Designing a minibinder against a bacterial RelE/ParE family toxin

The site on this toxin, part of a bacterial type II toxin-antitoxin system, poses a problem of mixed chemistry. Its strands place glutamates beside hydrophobic side chains, and its loops combine aromatic rings with polar and charged groups. A binder must cover nonpolar surface while compensating the polar groups it takes out of water. All structures and outcomes here are computed, and none comes from measurement.

The target sequence is: MKIMDGQTDVSSLADLGSVAVRLLCSGDFTALATQFGYALAYDRDPAVAIREELALSLSDLGASTLGPPPDQLPSVSYFEPNDTRLFALVEQYIPTDRTGHVLLELIVSSQGADKHVVLEQISAAA

The starting minibinder, of 66 residues, is: SREVKAKIAALIDSDLPQAAFDARVDELNEEIKGVPDRRLAAPFRQVLREARENRDPEKDRRLLNA

Modelled complex:
Amino acid sequence: MKIMDGQTDVSSLADLGSVAVRLLCSGDFTALATQFGYALAYDRDPAVAIREELALSLSDLGASTLGPPPDQLPSVSYFEPNDTRLFALVEQYIPTDRTGHVLLELIVSSQGADKHVVLEQISAAA
Amino acid sequence: SREVKAKIAALIDSDLPQAAFDARVDELNEEIKGVPDRRLAAPFRQVLREARENRDPEKDRRLLNA
Repeated sequence: MKIMDGQTDVSSLADLGSVAVRLLCSGDFTALATQFGYALAYDRDPAVAIREELALSLSDLGASTLGPPPDQLPSVSYFEPNDTRLFALVEQYIPTDRTGHVLLELIVSSQGADKHVVLEQISAAA
Repeated sequence: SREVKAKIAALIDSDLPQAAFDARVDELNEEIKGVPDRRLAAPFRQVLREARENRDPEKDRRLLNA
């Protein structure tokens, strides 16, 4: 997802994280993949890759389902200038039907004058 | 994290066939999930993604050491 320079503030990036979290929690992997992609899909269908990674994360937690989207806004942090083109990280811990959480991460990267938001990672978190 | 960085460096320098290289990238991405500071982990994921998409040891080393 390409974003404008006026959309890189904490509130705008947190809102994008909330959209991604709602799509994941609703199991709309196609919409999530279409809007955000998936950095770790590689040669796989991104929607399939997201679904598989969520399933693995839930299995690692001994969980079966995600809970509802949390009320808390996603956290936003910015990288210091670096050679990796990384600009910001958006994180949200999502409860499960067990005591563990699934972590969703978006990465904002710079590519020339443009910034892009991509689904970076879905993982098991305690 | 220094341990993860060393493992990535070894992978970059390896002679692994592409399928084994890709499998090793997937293993290292799993290890990176154990890194508590996500801002430290994200650059390692970036290097692994670039290496898997366009394997080039010189580029990959430069990114790892950035």

Each trial makes one substitution in the parent sequence, meaning the best design so far. The first, A66Q, replaces the binder's terminal alanine, which rests against target Asp83. Binding is predicted to be tighter, and Gln66 is kept. It reaches target Asn82 as well and hydrogen bonds to the Asp83 backbone, so a longer polar side chain appears to suit this loop.

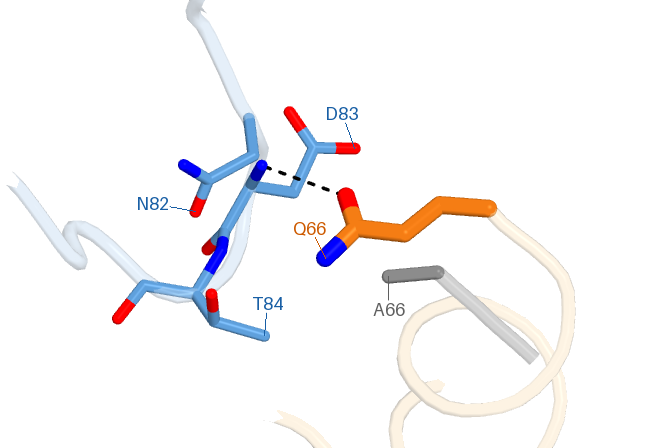
A66Q beside target Asn82, Asp83 and Thr84, with the old side chain gray, the new one orange and target residues blue. The close-ups each come from a single predicted structure, whose polar contacts are dashed; the text counts only contacts that most of the models share.

E50I replaces a glutamate in binder helix 3 that forms a salt bridge with target Arg85. Modelled in complex, the variant seems a stronger binder, and it is carried forward. Ile50 lies against target Thr84, suggesting that nonpolar contact here is worth more than the ion pair.

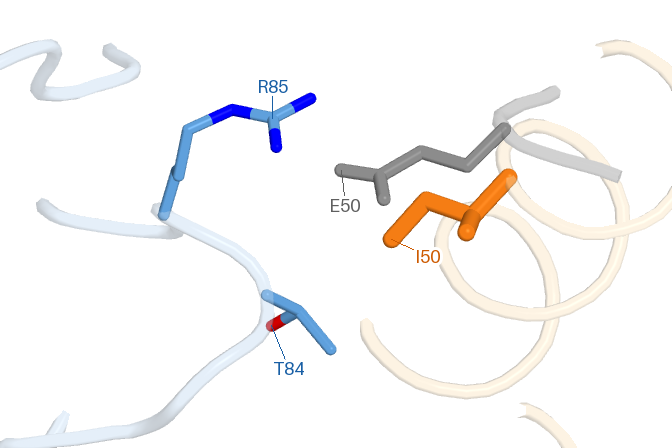
E50I beside target Thr84 and Arg85.

N29I alters a helix 2 asparagine that grazes target Leu40, Tyr42 and Gln121. With this substitution, the complex is expected to be about as stable as before, so Asn29 stays. Isoleucine only skims Leu40 and Tyr42, probably burying too little surface to matter.

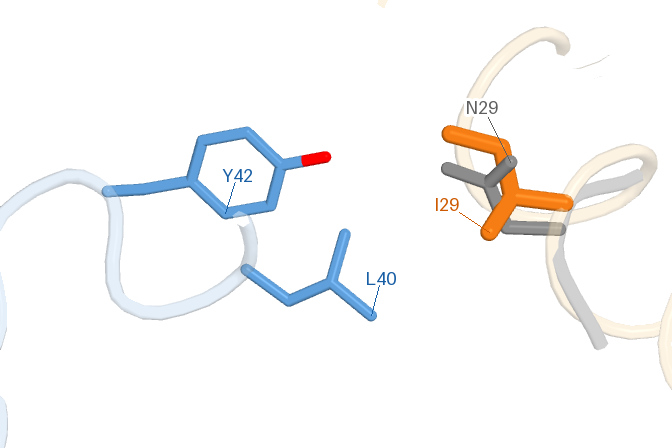
N29I near target Leu40 and Tyr42.

R45I removes a helix 3 arginine that forms salt bridges with target Glu105 and Glu120 and lies against Gln121. Predicted binding is looser than for the parent sequence. The variant cannot be placed reliably on the target, but a branched hydrocarbon is plausibly a poor partner for these polar strand residues.

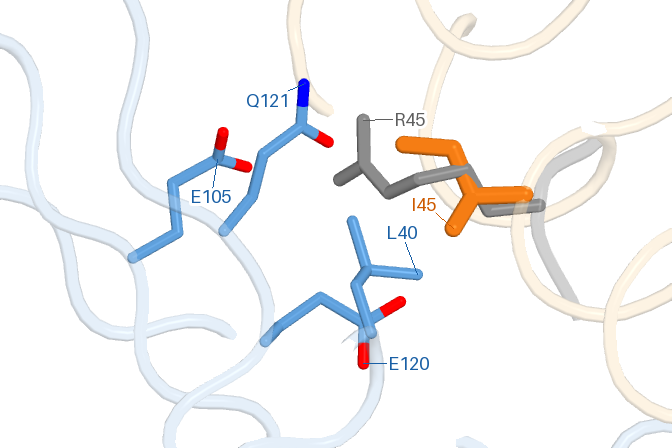
R45I among target Leu40, Glu105, Glu120 and Gln121.

I50K puts a positive charge where the binder's isoleucine meets target Thr84. The modelled variant appears to be a weaker binder, and Ile50 remains. Lysine finds no lasting partner, and binder residues 39, 42 and 66 also lose contacts. Since isoleucine outperforms both charges, this position seems to prefer nonpolar packing.

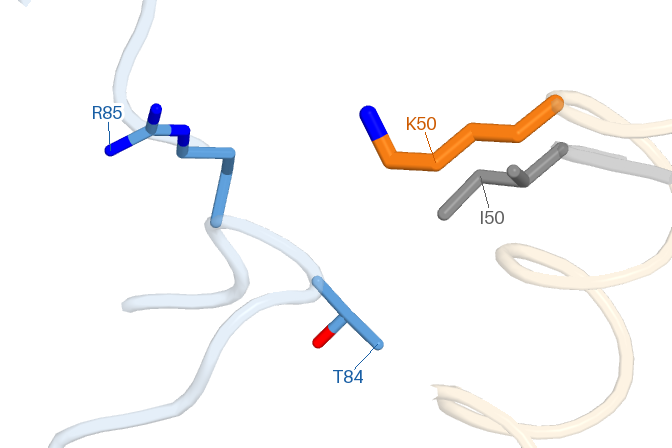
I50K beside target Thr84 and Arg85.

R39K changes a helix 3 arginine that touches target Ser77 and hydrogen bonds to the Tyr78 backbone. If the binder acquires this lysine, the complex is predicted to be more stable, so it joins the parent sequence. Lys39 preserves both interactions and adds contact with target Phe79, perhaps because its slimmer tip fits more easily beside the ring.

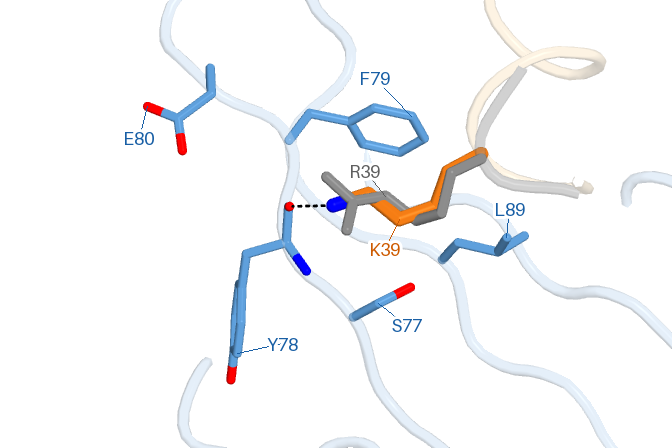
R39K with target Ser77, Tyr78, Phe79, Glu80 and Leu89.

R45Q returns to the binder arginine that pairs with target Glu105 and Glu120 and now hydrogen bonds to Gln121. Computed binding is about the same, and Arg45 stays. Glutamine gives up the salt bridges but keeps the hydrogen bond. Taken with the isoleucine result, this suggests that polarity matters more here than charge.

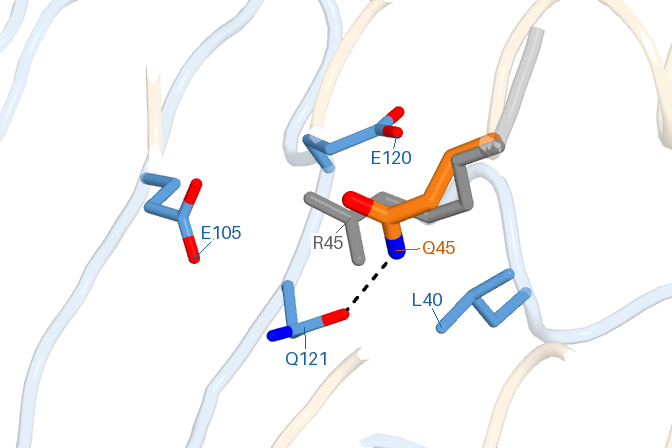
R45Q among target Leu40, Glu105, Glu120 and Gln121.

Q46A shortens a helix 3 glutamine that contacts target Thr84 and Leu86 and hydrogen bonds to the Thr84 backbone. In the model, the variant looks a stronger binder, and it is adopted. Alanine touches both residues without the hydrogen bond. Its small size and preference for helices may allow a more comfortable fit.

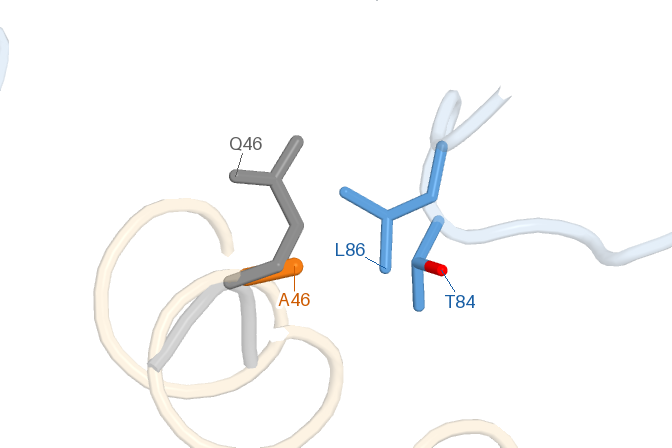
Q46A beside target Thr84 and Leu86.

R52V replaces a helix 3 arginine lying against target Tyr42. With valine there, the complex is expected to be less stable, so Arg52 is retained. Valine makes no consistent target contact and is probably too short to reach the ring.

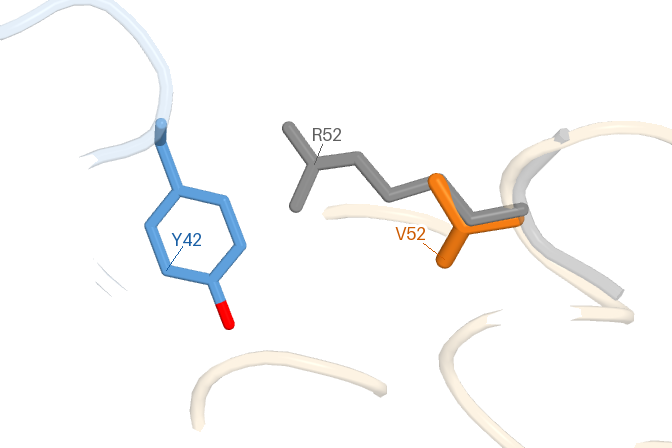
R52V near target Tyr42.

K33V removes a helix 2 lysine that forms a salt bridge with target Glu53 and rests on Gln121. Binding is predicted to be looser, and Lys33 stays. Valine merely brushes target Gln121 and Ser123, so the loss of charge and reach is the likely cost.

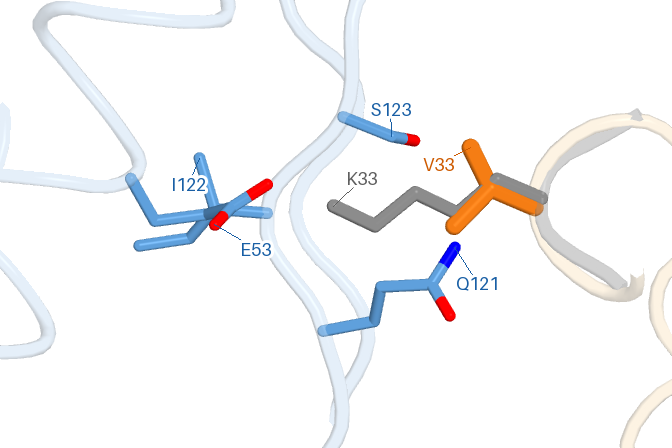
K33V with target Glu53, Gln121, Ile122 and Ser123.

R52I puts a somewhat larger hydrocarbon than valine in place of the arginine on target Tyr42. Modelled with the target, this variant seems a weaker binder than the parent sequence. Isoleucine also fails to hold a contact, which suggests that hydrophobicity cannot replace arginine's length.

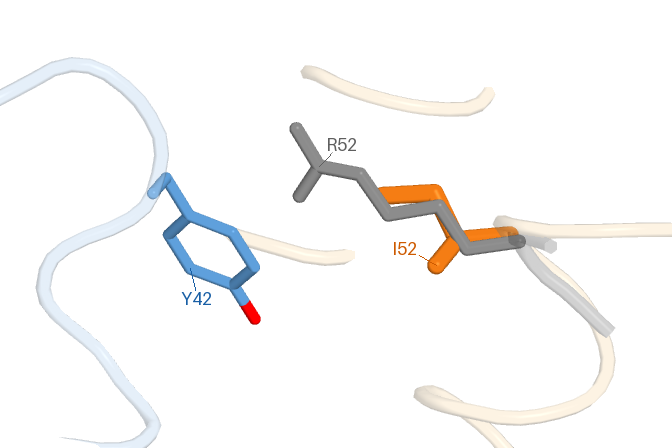
R52I near target Tyr42.

K39F introduces a ring where the binder's lysine meets target Ser77, Phe79 and the Tyr78 backbone. Given this substitution, the complex is predicted to be far less stable, and lysine is kept. No dependable bound arrangement emerges. Phenylalanine may be too bulky, and its side chain cannot donate the hydrogen bond that both lysine and arginine supply.

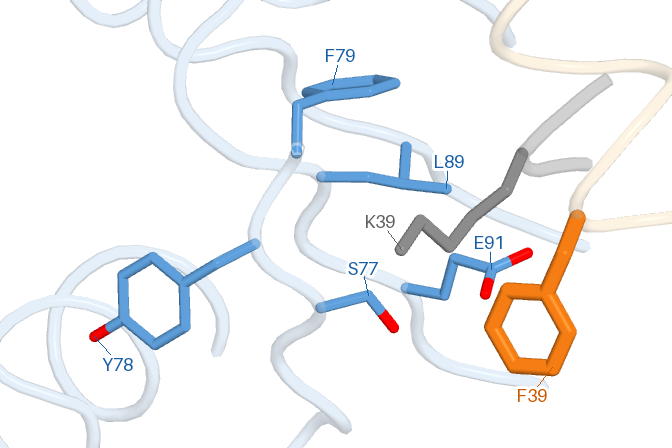
K39F with target Ser77, Tyr78, Phe79, Leu89 and Glu91.

R52P exchanges the arginine on target Tyr42 for proline. Computed binding is far looser than for the parent sequence, and the binder's placement becomes uncertain. Besides lacking reach, proline has no backbone amide hydrogen and may distort helix 3, which would explain a heavier penalty than valine or isoleucine incurs.

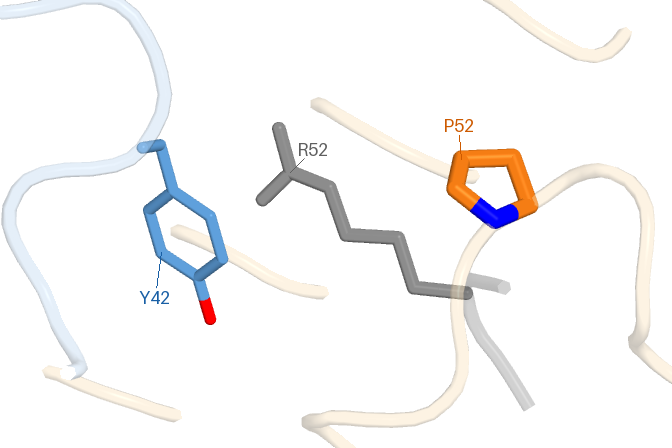
R52P near target Tyr42, with the variant laid onto the earlier design's pose.

E53Y replaces the binder's own Glu53, in helix 3, which forms a salt bridge with target Arg85. The modelled variant appears to bind more weakly and is set aside. Tyrosine settles on no target residue, so a useful charge pair is apparently lost with little in return.

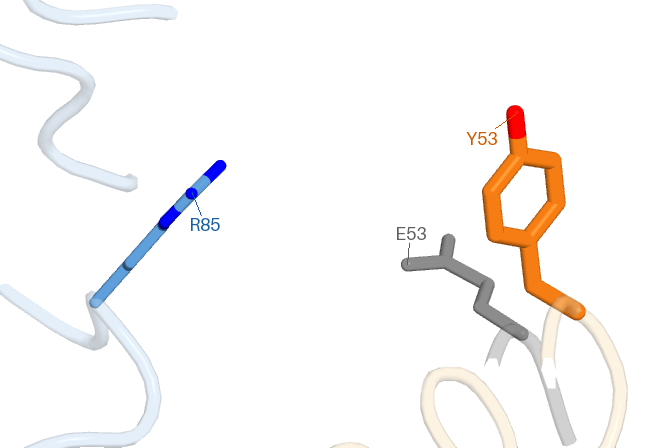
E53Y near target Arg85.

D26N neutralizes a helix 2 aspartate in glancing contact with target Tyr42. Assuming the binder takes this substitution, the complex is expected to be more stable, and Asn26 is carried forward. Its own contact remains marginal, while binder Arg52 gains a salt bridge with target Asp43 and binder Arg62 loses one with target Asp83. Less negative charge facing an acidic site may help, though the contacts do not establish the cause.

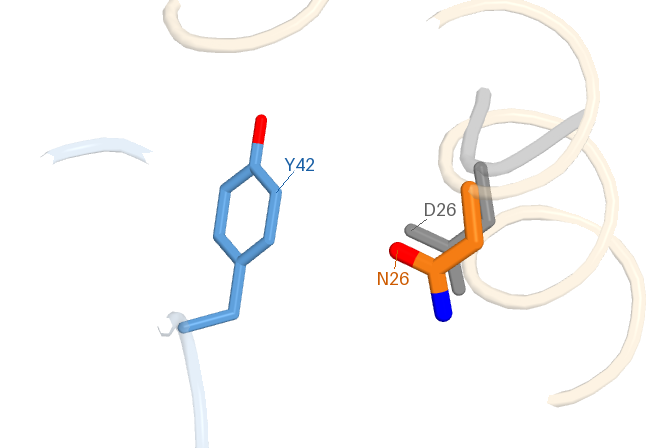
D26N near target Tyr42.

A46H enlarges the binder alanine seated against target Thr84 and Leu86. Predicted binding is far looser, so Ala46 remains. Histidine touches Thr84 and hydrogen bonds to its backbone but leaves Leu86, while binder Ile50 loses its hold on Thr84. Glutamine and histidine both make that hydrogen bond and both trail alanine, so fit probably counts for more.

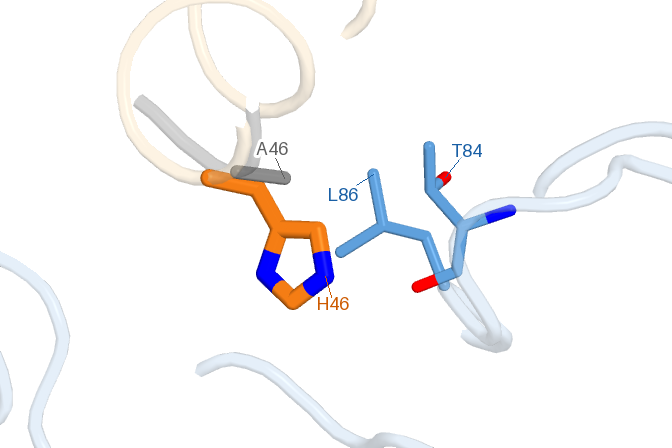
A46H beside target Thr84 and Leu86.

P43H replaces a helix 3 proline that lies against target Phe79 and Leu86. Modelled in complex, the variant seems a stronger binder and becomes the parent sequence. Histidine only grazes target Thr84 and Leu86. Binder Glu53 pairs with target Arg85, but binder residues 38, 39 and 45 lose contacts. The interface offers no clear explanation, although removing proline may relieve strain in the helix.

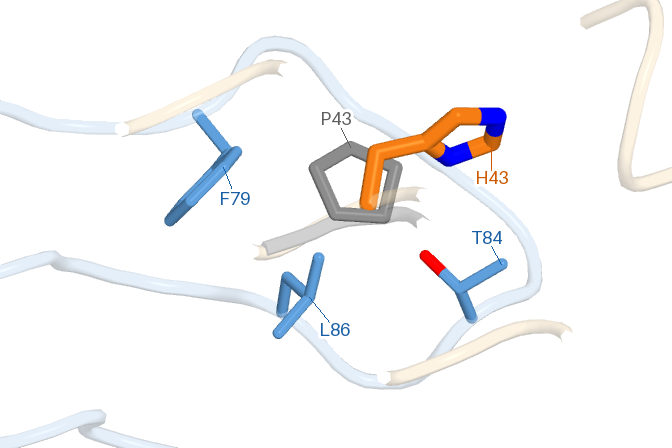
P43H with target Phe79, Thr84 and Leu86.

V25I adds a carbon to a helix 2 valine that just reaches target Tyr42. Predicted binding is essentially that of the parent sequence, so Val25 stays. Isoleucine meets the ring just as lightly, as might be expected at the edge of an interface.

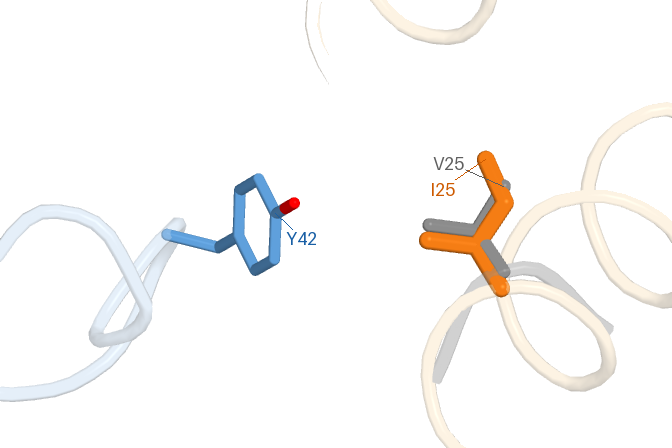
V25I near target Tyr42.

The best design combines D26N, R39K, P43H, Q46A, E50I and A66Q, and is predicted to bind far better than the starting design. Its sequence is: SREVKAKIAALIDSDLPQAAFDARVNELNEEIKGVPDRKLAAHFRAVLRIARENRDPEKDRRLLNQ

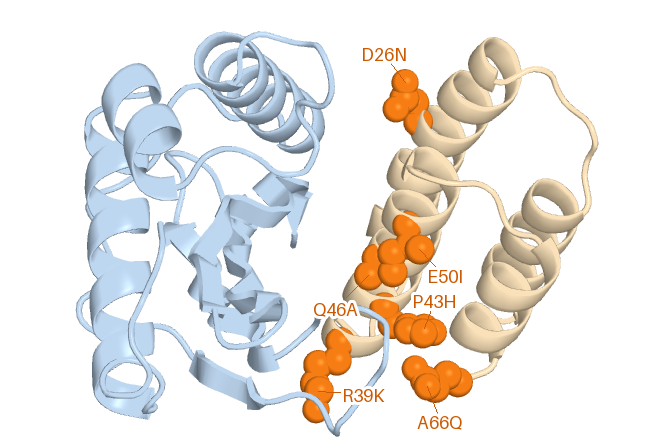
The whole final complex, with the target pale blue, the binder pale orange and side chains that differ from the start as orange spheres.

The predictions favor an interface carried mainly by binder helix 3, with long polar side chains facing the target's strands. Binder Lys39 bonds to the target Tyr78 backbone and, with binder Ala42, covers target Phe79. Binder Arg38 and Arg45 meet the strand glutamates, although glutamine serves about as well at 45, and positions 38 and 42 are untested. Reach and complementary charge also appear useful where binder Lys33 meets target Glu53, binder Arg52 meets target Tyr42 and Asp43, and binder Glu53 meets target Arg85.

Against the target loop from Asn82 to Leu86, the predictions favor a small binder residue at 46, a nonpolar one at 50 and a hydrogen bonding glutamine at 66. They also prefer asparagine to aspartate at 26, and histidine to proline at 43. They argue against bulk at 46, charge at 50, phenylalanine at 39, tyrosine at 53, proline at 52, and branched hydrocarbons in place of the long polar side chains at 33, 45 and 52.